# Fitting an antibody to the sheet face of an ACT domain

A beta-sheet face rich in polar side chains poses an awkward chemical problem. Its hydroxyls, amides and carboxylates are already well served by water, so a binder has to replace the hydrogen bonds it disrupts while covering what nonpolar surface there is. The site here was such a face, on an ACT domain-containing protein from Aestuariispira.

Target sequence: MACFSVHAKSDPGSLPRVLEPFAKRGLVPAQVHVTRDRDDNGLLQIDLQMADMDLDTATTIGRSLNQIFGIQSVLVSEKVTG

Starting antibody Fv: VH: QVQLQESGPGLVAPSQSLSITCTVSGFSLTRKGVNWVRQPPGKGLEWLGMIFIIGNIAYNSALKSRLSISKDNSKSQVFLKMNSLHTDDTARYYCARSKVFAMDYWGQGTTLTVSS VL: DIVLTQSPASLSASVGETVTITCRASGNIRKRLAWYQQKQGKSPQLLVYYADKLADGVPSRFSGSGSGTQYSLKINSLQPEDFGSYYCQHFAQTPLTFGGGTKLEIK

Predicted complex (target, then binder):
């Protein structure tokens, strides 16, 4: 399972902007987890899990996410699904 | 108030496995990720991997086949396991808290020596 | 993987001098770069994040700069406590990587 760990500016448009590239590709995340980090002005931490996505494809999408307005960091990772 | 502390075996024979525990306090593992970093004697820093808040992991590409990172949020512990140890794995091993754009708090490190 | 090349590998300078350490990335890391100080026998400590922002409690004689693939750490008015090793590190993508380090010796 490919995962995207995103830190974004805490503004109402940030979450929709992160989700849109997936919607445009016809992709539905298996899970989306959103929290606000209080330590540094409450940046949004957005964690997305994608079923059946290889890591190379995830890396490519991660690079395009990094170009979106308000996105501070995008790191690609994986989670083993039992 | 944020603290990280590593504990490990100190001395291990080649071909055996390493298990190191990072115990954290002053923050929750459900809110911050943790990195593992090692430093061989007299050498530079090498990133080993990172566990994120929801339990997903990224590994050093060259070491991925030998590494396993996991955590127990309720115990405030992060675990590093490494198989098939060589003498080249002799190093000081650190855990460090992830912040956006940095590793902001580091443990004191624990030394692993791999020797017959 | 992004490779970070630090230079110089070592340098010596006198108290009161200004020194500059550089870090070159093999690809554009868009200021996703941190600098750490490591004194002998101690853990690394964060100095700079996001290329040019000082971590809390770091003296203002430290400054970071750069963009794209070229980054620098500058230490103005060098003090005796500044000797040690300095590392750059990026988090533009996984895997994260460190530069090879710069050893700073005070004359």
């Amino acid at each position: 399972m490919a995962c995207f760990s995103v830190h974004a500016k805490s503004d109402p448009g940030s979450l929709p902007r992160v989700l849109e590239p997936f919607a445009k590709r016809g992709l539905v995340p298996a899970q989306v987890h959103v929290t606000r980090d209080r330590d540094d002005n409450g940046l949004l931490q957005i964690d997305l899990q994608m079923a059946d996505m290889d890591l190379d494809t995830a890396t490519t999408i991660g690079r395009s996410l990094n170009q979106i307005f308000g996105i501070q960091s995008v790191l690609v990772s994986e989670k083993v699904t039992g | 108030q944020v603290q990280l502390q590593e504990s490990g075996p100190g001395l291990v024979a080649p071909s055996q496995s390493l298990s190191i525990t990072c115990t954290v306090s002053g923050f929750s593992l459900t809110r911050k990720g943790v990195n593992w970093v090692r430093q061989p004697p007299g050498k530079g820093l090498e990133w080993l991997g990172m566990i994120f808040i929801i339990g997903n992991i990224a590994y050093n590409s060259a070491l991925k086949s030998r590494l396993s990172i996991s955590k127990d949020n309720s115990k405030s512990q992060v675990f590093l396991k490494m198989n098939s140890l060589h003498t080249d794995d002799t190093a000081r091993y650190y855990c460090a808290r992830s912040k956006v754009f940095a590793m902001d708090y580091w443990g004191q490190g624990t030394t692993l020596t791999v020797s017959s | 993987d992004i490779v970070l090349t630090q230079s110089p590998a070592s340098l010596s300078a006198s108290v009161g001098e200004t020194v500059t350490i550089t870090c070159r990335a093999s690809g554009n890391i868009r200021k996703r770069l941190a600098w750490y100080q490591q004194k002998q026998g101690k853990s690394p400590q964060l100095l700079v994040y996001y290329a040019d922002k000082l971590a809390d409690g770091v003296p203002s004689r430290f400054s970071g700069s750069g963009s794209g693939t070229q980054y620098s750490l500058k230490i103005n008015s060098l003090q005796p406590e500044d000797f040690g090793s300095y590392y750059c590190q990026h988090f533009a993508q996984t895997p994260l990587t460190f530069g090879g380090g710069t050893k700073l010796e005070i004359k």

Residues are numbered sequentially along each chain, not by an antibody convention, and binder residues are labelled heavy or light. All structures were predicted, and the binding outcomes were computed from them rather than measured.

## Round 1: heavy N to R at position 56

The thing to know about N to R at heavy position 56 is that it greatly weakened the predicted interaction relative to the starting design. In CDR-H2, the asparagine had rested against target C3 and S77 and hydrogen-bonded to S77. With arginine, the binder could not be placed reliably, so there were no new contacts to read. Perhaps the long, charged side chain did not fit a space suited to a small amide. Asparagine stayed.

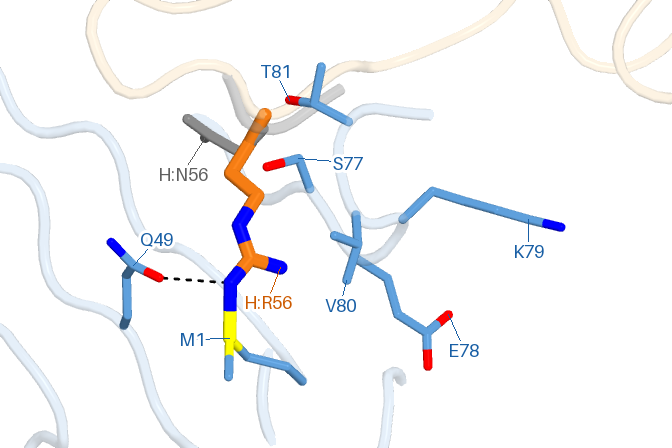
Heavy N to R at position 56, with the old side chain in gray, the new one in orange, and target residues including Q49, S77 and K79 in blue. Throughout, dashed lines are the polar contacts of just the one model drawn; the text counts only contacts that most of the models share.

## Round 2: heavy I to T at position 57, light F to Y at position 91

For the variant with I to T at heavy position 57 and F to Y at light position 91, binding was expected to be stronger than the starting design's. Heavy 57 kept its main-chain hydrogen bond to the backbone of target E78. In CDR-L3, light F91 had only grazed target L75, whereas the tyrosine settled against S73, a plausible neighbour for a more polar ring.

Nearby, heavy F101 shifted from target Q72 to S5 and H7, and heavy K99 gained a salt bridge to target D40, although heavy N56 and V100 lost some packing. Neither edit could be credited alone, and both passed into the current lead.

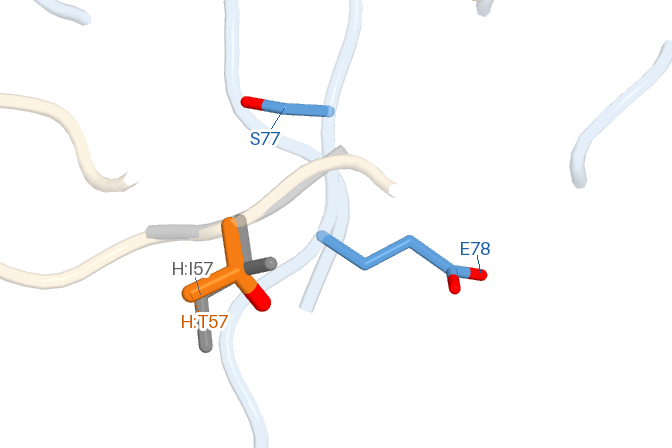
Heavy I to T at position 57, beside target S77 and E78.

## Round 3: heavy F to L at position 101

The variant with F to L at heavy position 101 was predicted to bind far worse than the current lead. This CDR-H3 phenylalanine had covered target S5, H7, S73 and L75, while leucine merely brushed Q72. Light Y91 also lost its packing against target S73. A branched aliphatic group apparently could not replace a broad ring lying across the strands, and the edit was dropped.

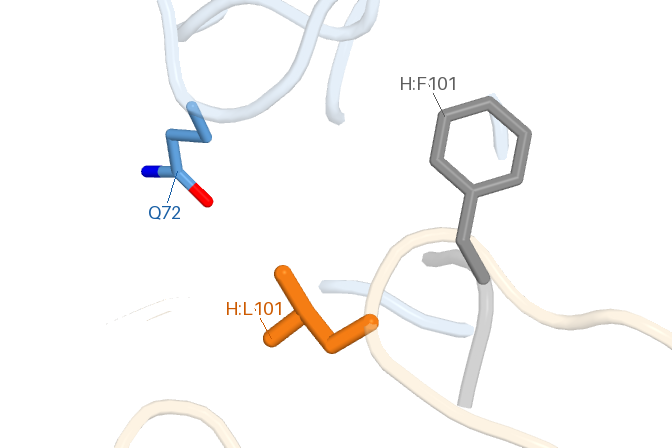
Heavy F to L at position 101 near target Q72, with the old binder laid onto the new pose.

## Round 4: light Y to I at position 91, light T to S at position 94

Next came the binder carrying Y to I at light position 91 and T to S at light position 94, which underperformed the current lead in modelled binding. Light Y91 had leaned on target S73, while light T94 had lain against target L75 and hydrogen-bonded to the V76 backbone. Both replacements made only glancing contact, and the salt bridge from heavy K99 to target D40 disappeared. The smaller side chains probably left CDR-L3 fitting loosely, though their effects could not be separated. Neither was kept.

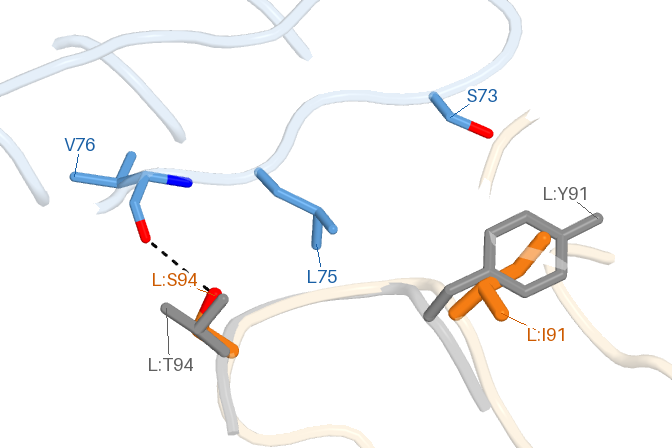
Light Y to I at position 91 and T to S at position 94, with target S73, L75 and V76.

## Round 5: heavy I to T at position 53

The binder bearing I to T at heavy position 53 performed like the current lead in the predictions. This CDR-H2 residue exchanged packing against target D47 for a hydrogen bond to Q45. One modest contact seemed to compensate for the other, and isoleucine remained.

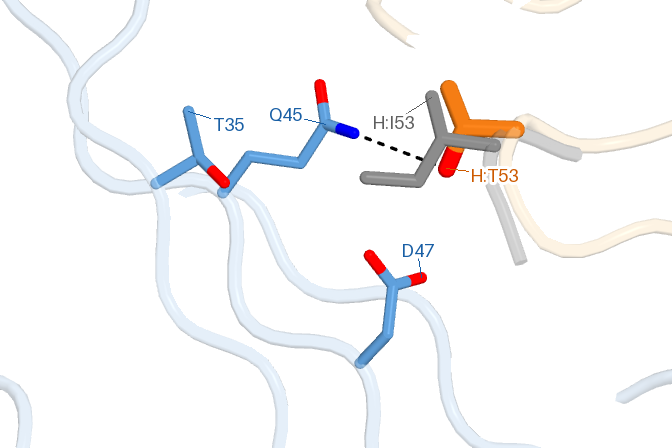
Heavy I to T at position 53, with target T35, Q45 and D47.

## Round 6: heavy I to R at position 53

The main point about I to R at heavy position 53 is that it strengthened the computed interaction. Isoleucine had offered only hydrocarbon to the carboxylate of target D47. Arginine formed a salt bridge with it and hydrogen-bonded to target T35 and the Q45 backbone, while light Y49 gained a hydrogen bond to target N41. Arginine's reach, charge and hydrogen-bond donors likely helped repay the cost of stripping water from this patch. The edit joined the current lead.

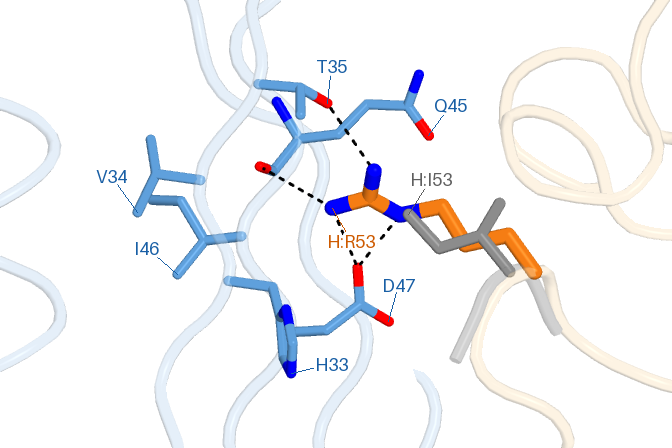
Heavy I to R at position 53, among target H33, T35, Q45 and D47.

## Round 7: light T to D at position 94

With T to D at light position 94, expected binding was weaker than the current lead's. Aspartate lost both the snug contact with target L75 and the hydrogen bond to the V76 backbone. Threonine offers a methyl group and a hydroxyl, whereas aspartate has neither and the earlier serine lacked the methyl. That suggested the two groups worked together, and threonine was retained.

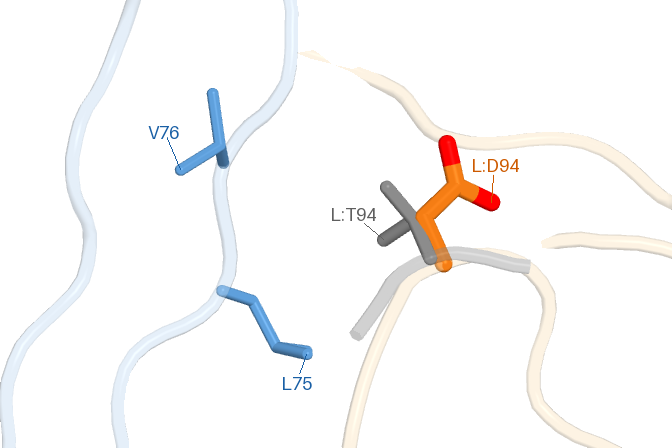
Light T to D at position 94, beside target L75 and V76.

## Round 8: heavy R to P at position 53

The variant with R to P at heavy position 53 was modelled as binding worse than the current lead. Proline scarcely reached target Q45, and the arginine's salt bridge and hydrogen bonds were gone, as was the bond from light Y49 to target N41. With no charge or donor, proline presumably had little to offer here. It was discarded.

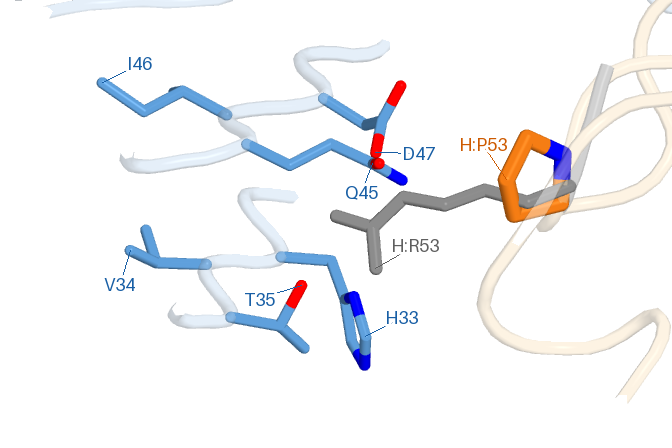
Heavy R to P at position 53, with target T35, Q45 and D47.

## Round 9: heavy R to F at position 53, heavy G to D at position 55

This binder carried R to F at heavy position 53 and G to D at heavy position 55, and it fell short of the current lead in predicted binding. Phenylalanine lay against target D47 but could not pair with its charge. The glycine had been just within reach of target K79, yet aspartate found no stable partner. Losing arginine was a likely cause, though the aspartate may have contributed. Both edits were set aside.

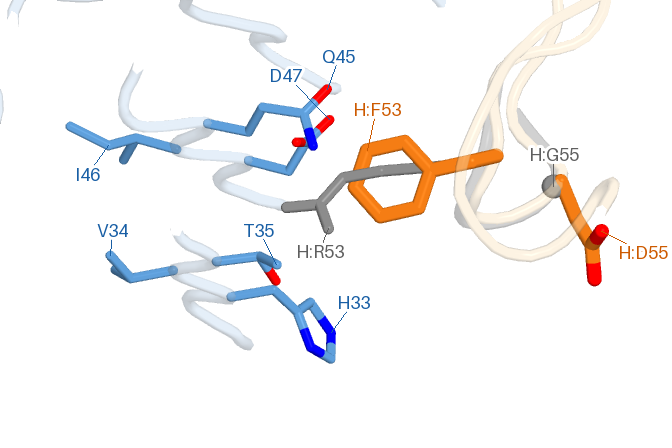
Heavy R to F at position 53 and G to D at position 55, with target H33, T35, Q45 and D47.

## Round 10: heavy R to D at position 53

The binder bearing R to D at heavy position 53 was computed to underperform the current lead. In place of the salt bridge, a negative charge now sat close to target D47, and heavy I54 lost its packing against target H33. Repulsion probably compounded the loss of the arginine's bonds, so arginine stayed.

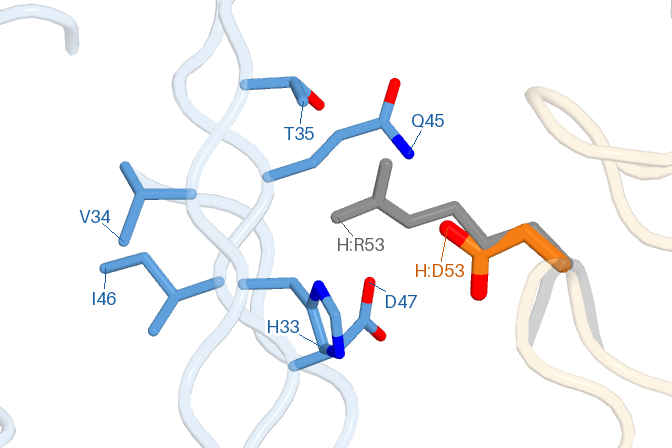
Heavy R to D at position 53, with target H33, T35, Q45 and D47.

## Round 11: heavy F to H at position 101

The thing to know about F to H at heavy position 101 is that it left the predicted interaction essentially alone. Histidine covered the same target residues, S5, H7, S73 and L75, and added hydrogen bonds to both serines. Elsewhere, heavy K64 lost its salt bridge to target E78.

Taken with the leucine result, this suggested that a flat ring was what mattered. New hydrogen bonds need not bring a gain, since they often just replace bonds to water. Phenylalanine was kept.

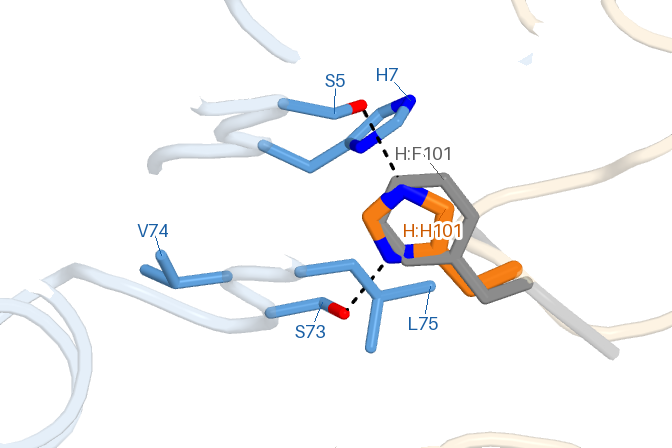
Heavy F to H at position 101, with target S5, H7, S73 and L75.

## Round 12: light R to N at position 30

For R to N at light position 30, binding was expected to be on par with the current lead's. The CDR-L1 arginine had rested on Q67 in a target helix, while asparagine only skimmed N66. The lost contact appeared to be worth little, and the current lead was unchanged.

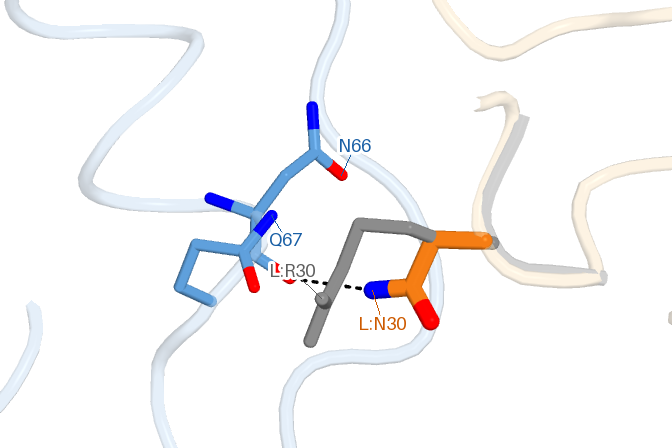
Light R to N at position 30, near target N66 and Q67.

## Round 13: heavy I to L at position 54

The variant with I to L at heavy position 54 was predicted to bind better than the current lead. Leucine preserved this CDR-H2 position's packing against target H33 and D47 and its backbone hydrogen bond to target K79, but gave up Q49. The contacts did not explain the gain, although moving the branch point away from the backbone may have eased the fit. Leucine was carried forward.

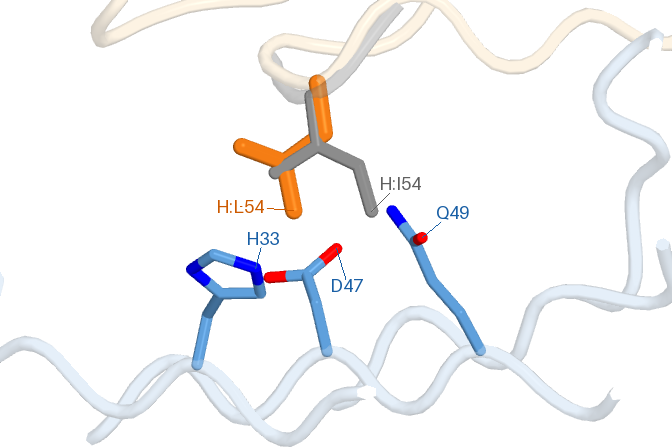
Heavy I to L at position 54, with target H33, D47 and Q49.

## Round 14: heavy K to F at position 99, light Q to S at position 93

Here the binder carried K to F at heavy position 99 and Q to S at light position 93, and it matched the current lead in modelled binding. In CDR-H3, the lysine's hydrogen bond to the backbone of target D39 gave way to ring contact with D40. In CDR-L3, serine stayed as marginal to target L75 as glutamine had been. Both positions seemed tolerant, though opposing effects could have cancelled. Neither edit was adopted.

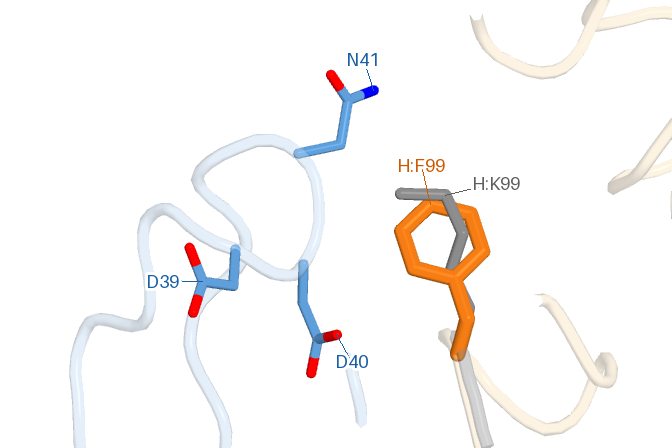
Heavy K to F at position 99, beside target D39, D40 and N41.

## Round 15: light R to G at position 30

The binder bearing R to G at light position 30 was predicted to perform like the current lead. Arginine had touched target Q67 and hydrogen-bonded to the N66 backbone. Glycine made no lasting contact, while light R32 picked up packing against target N66. As with asparagine, the arginine at position 30 looked dispensable, but the edit offered no gain and was not kept.

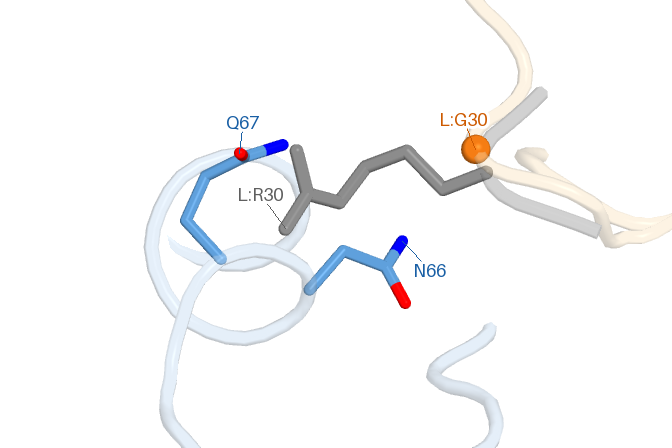
Light R to G at position 30, near target N66 and Q67.

## The resulting design

The best design overall came from round 13 and was predicted to bind far better than the start. It carried heavy I to R at position 53, I to L at position 54 and I to T at position 57, together with light F to Y at position 91.

Final sequence: VH: QVQLQESGPGLVAPSQSLSITCTVSGFSLTRKGVNWVRQPPGKGLEWLGMIFRLGNTAYNSALKSRLSISKDNSKSQVFLKMNSLHTDDTARYYCARSKVFAMDYWGQGTTLTVSS VL: DIVLTQSPASLSASVGETVTITCRASGNIRKRLAWYQQKQGKSPQLLVYYADKLADGVPSRFSGSGSGTQYSLKINSLQPEDFGSYYCQHYAQTPLTFGGGTKLEIK

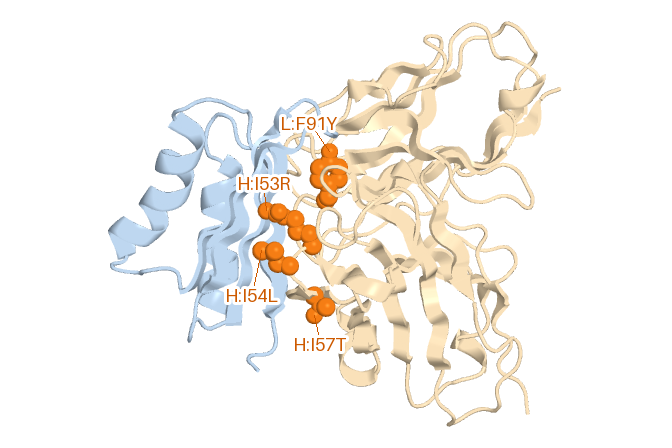
The whole final complex, with the target in pale blue, the binder in pale orange, and side chains that differ from the start as orange spheres.

## What this target wants from a binder

The predictions favored a flat ring at heavy 101, either phenylalanine or histidine, across target S5, H7, S73 and L75. In CDR-H2 they favored arginine at heavy 53 to pair with target D47, leucine over isoleucine at heavy 54, and the compact asparagine at heavy 56 beside target S77. Threonine suited light 94, where it met both target L75 and the V76 backbone. Light Y91 and heavy T57 were supported only as a pair, and light 30 tolerated much smaller residues.

The largest predicted losses came from arginine at heavy 56 and leucine at heavy 101. The predictions also argued against aspartate at light 94, against shrinking light 91 and 94 together, and against trading heavy R53 for a side chain that left target D47 without its positive partner.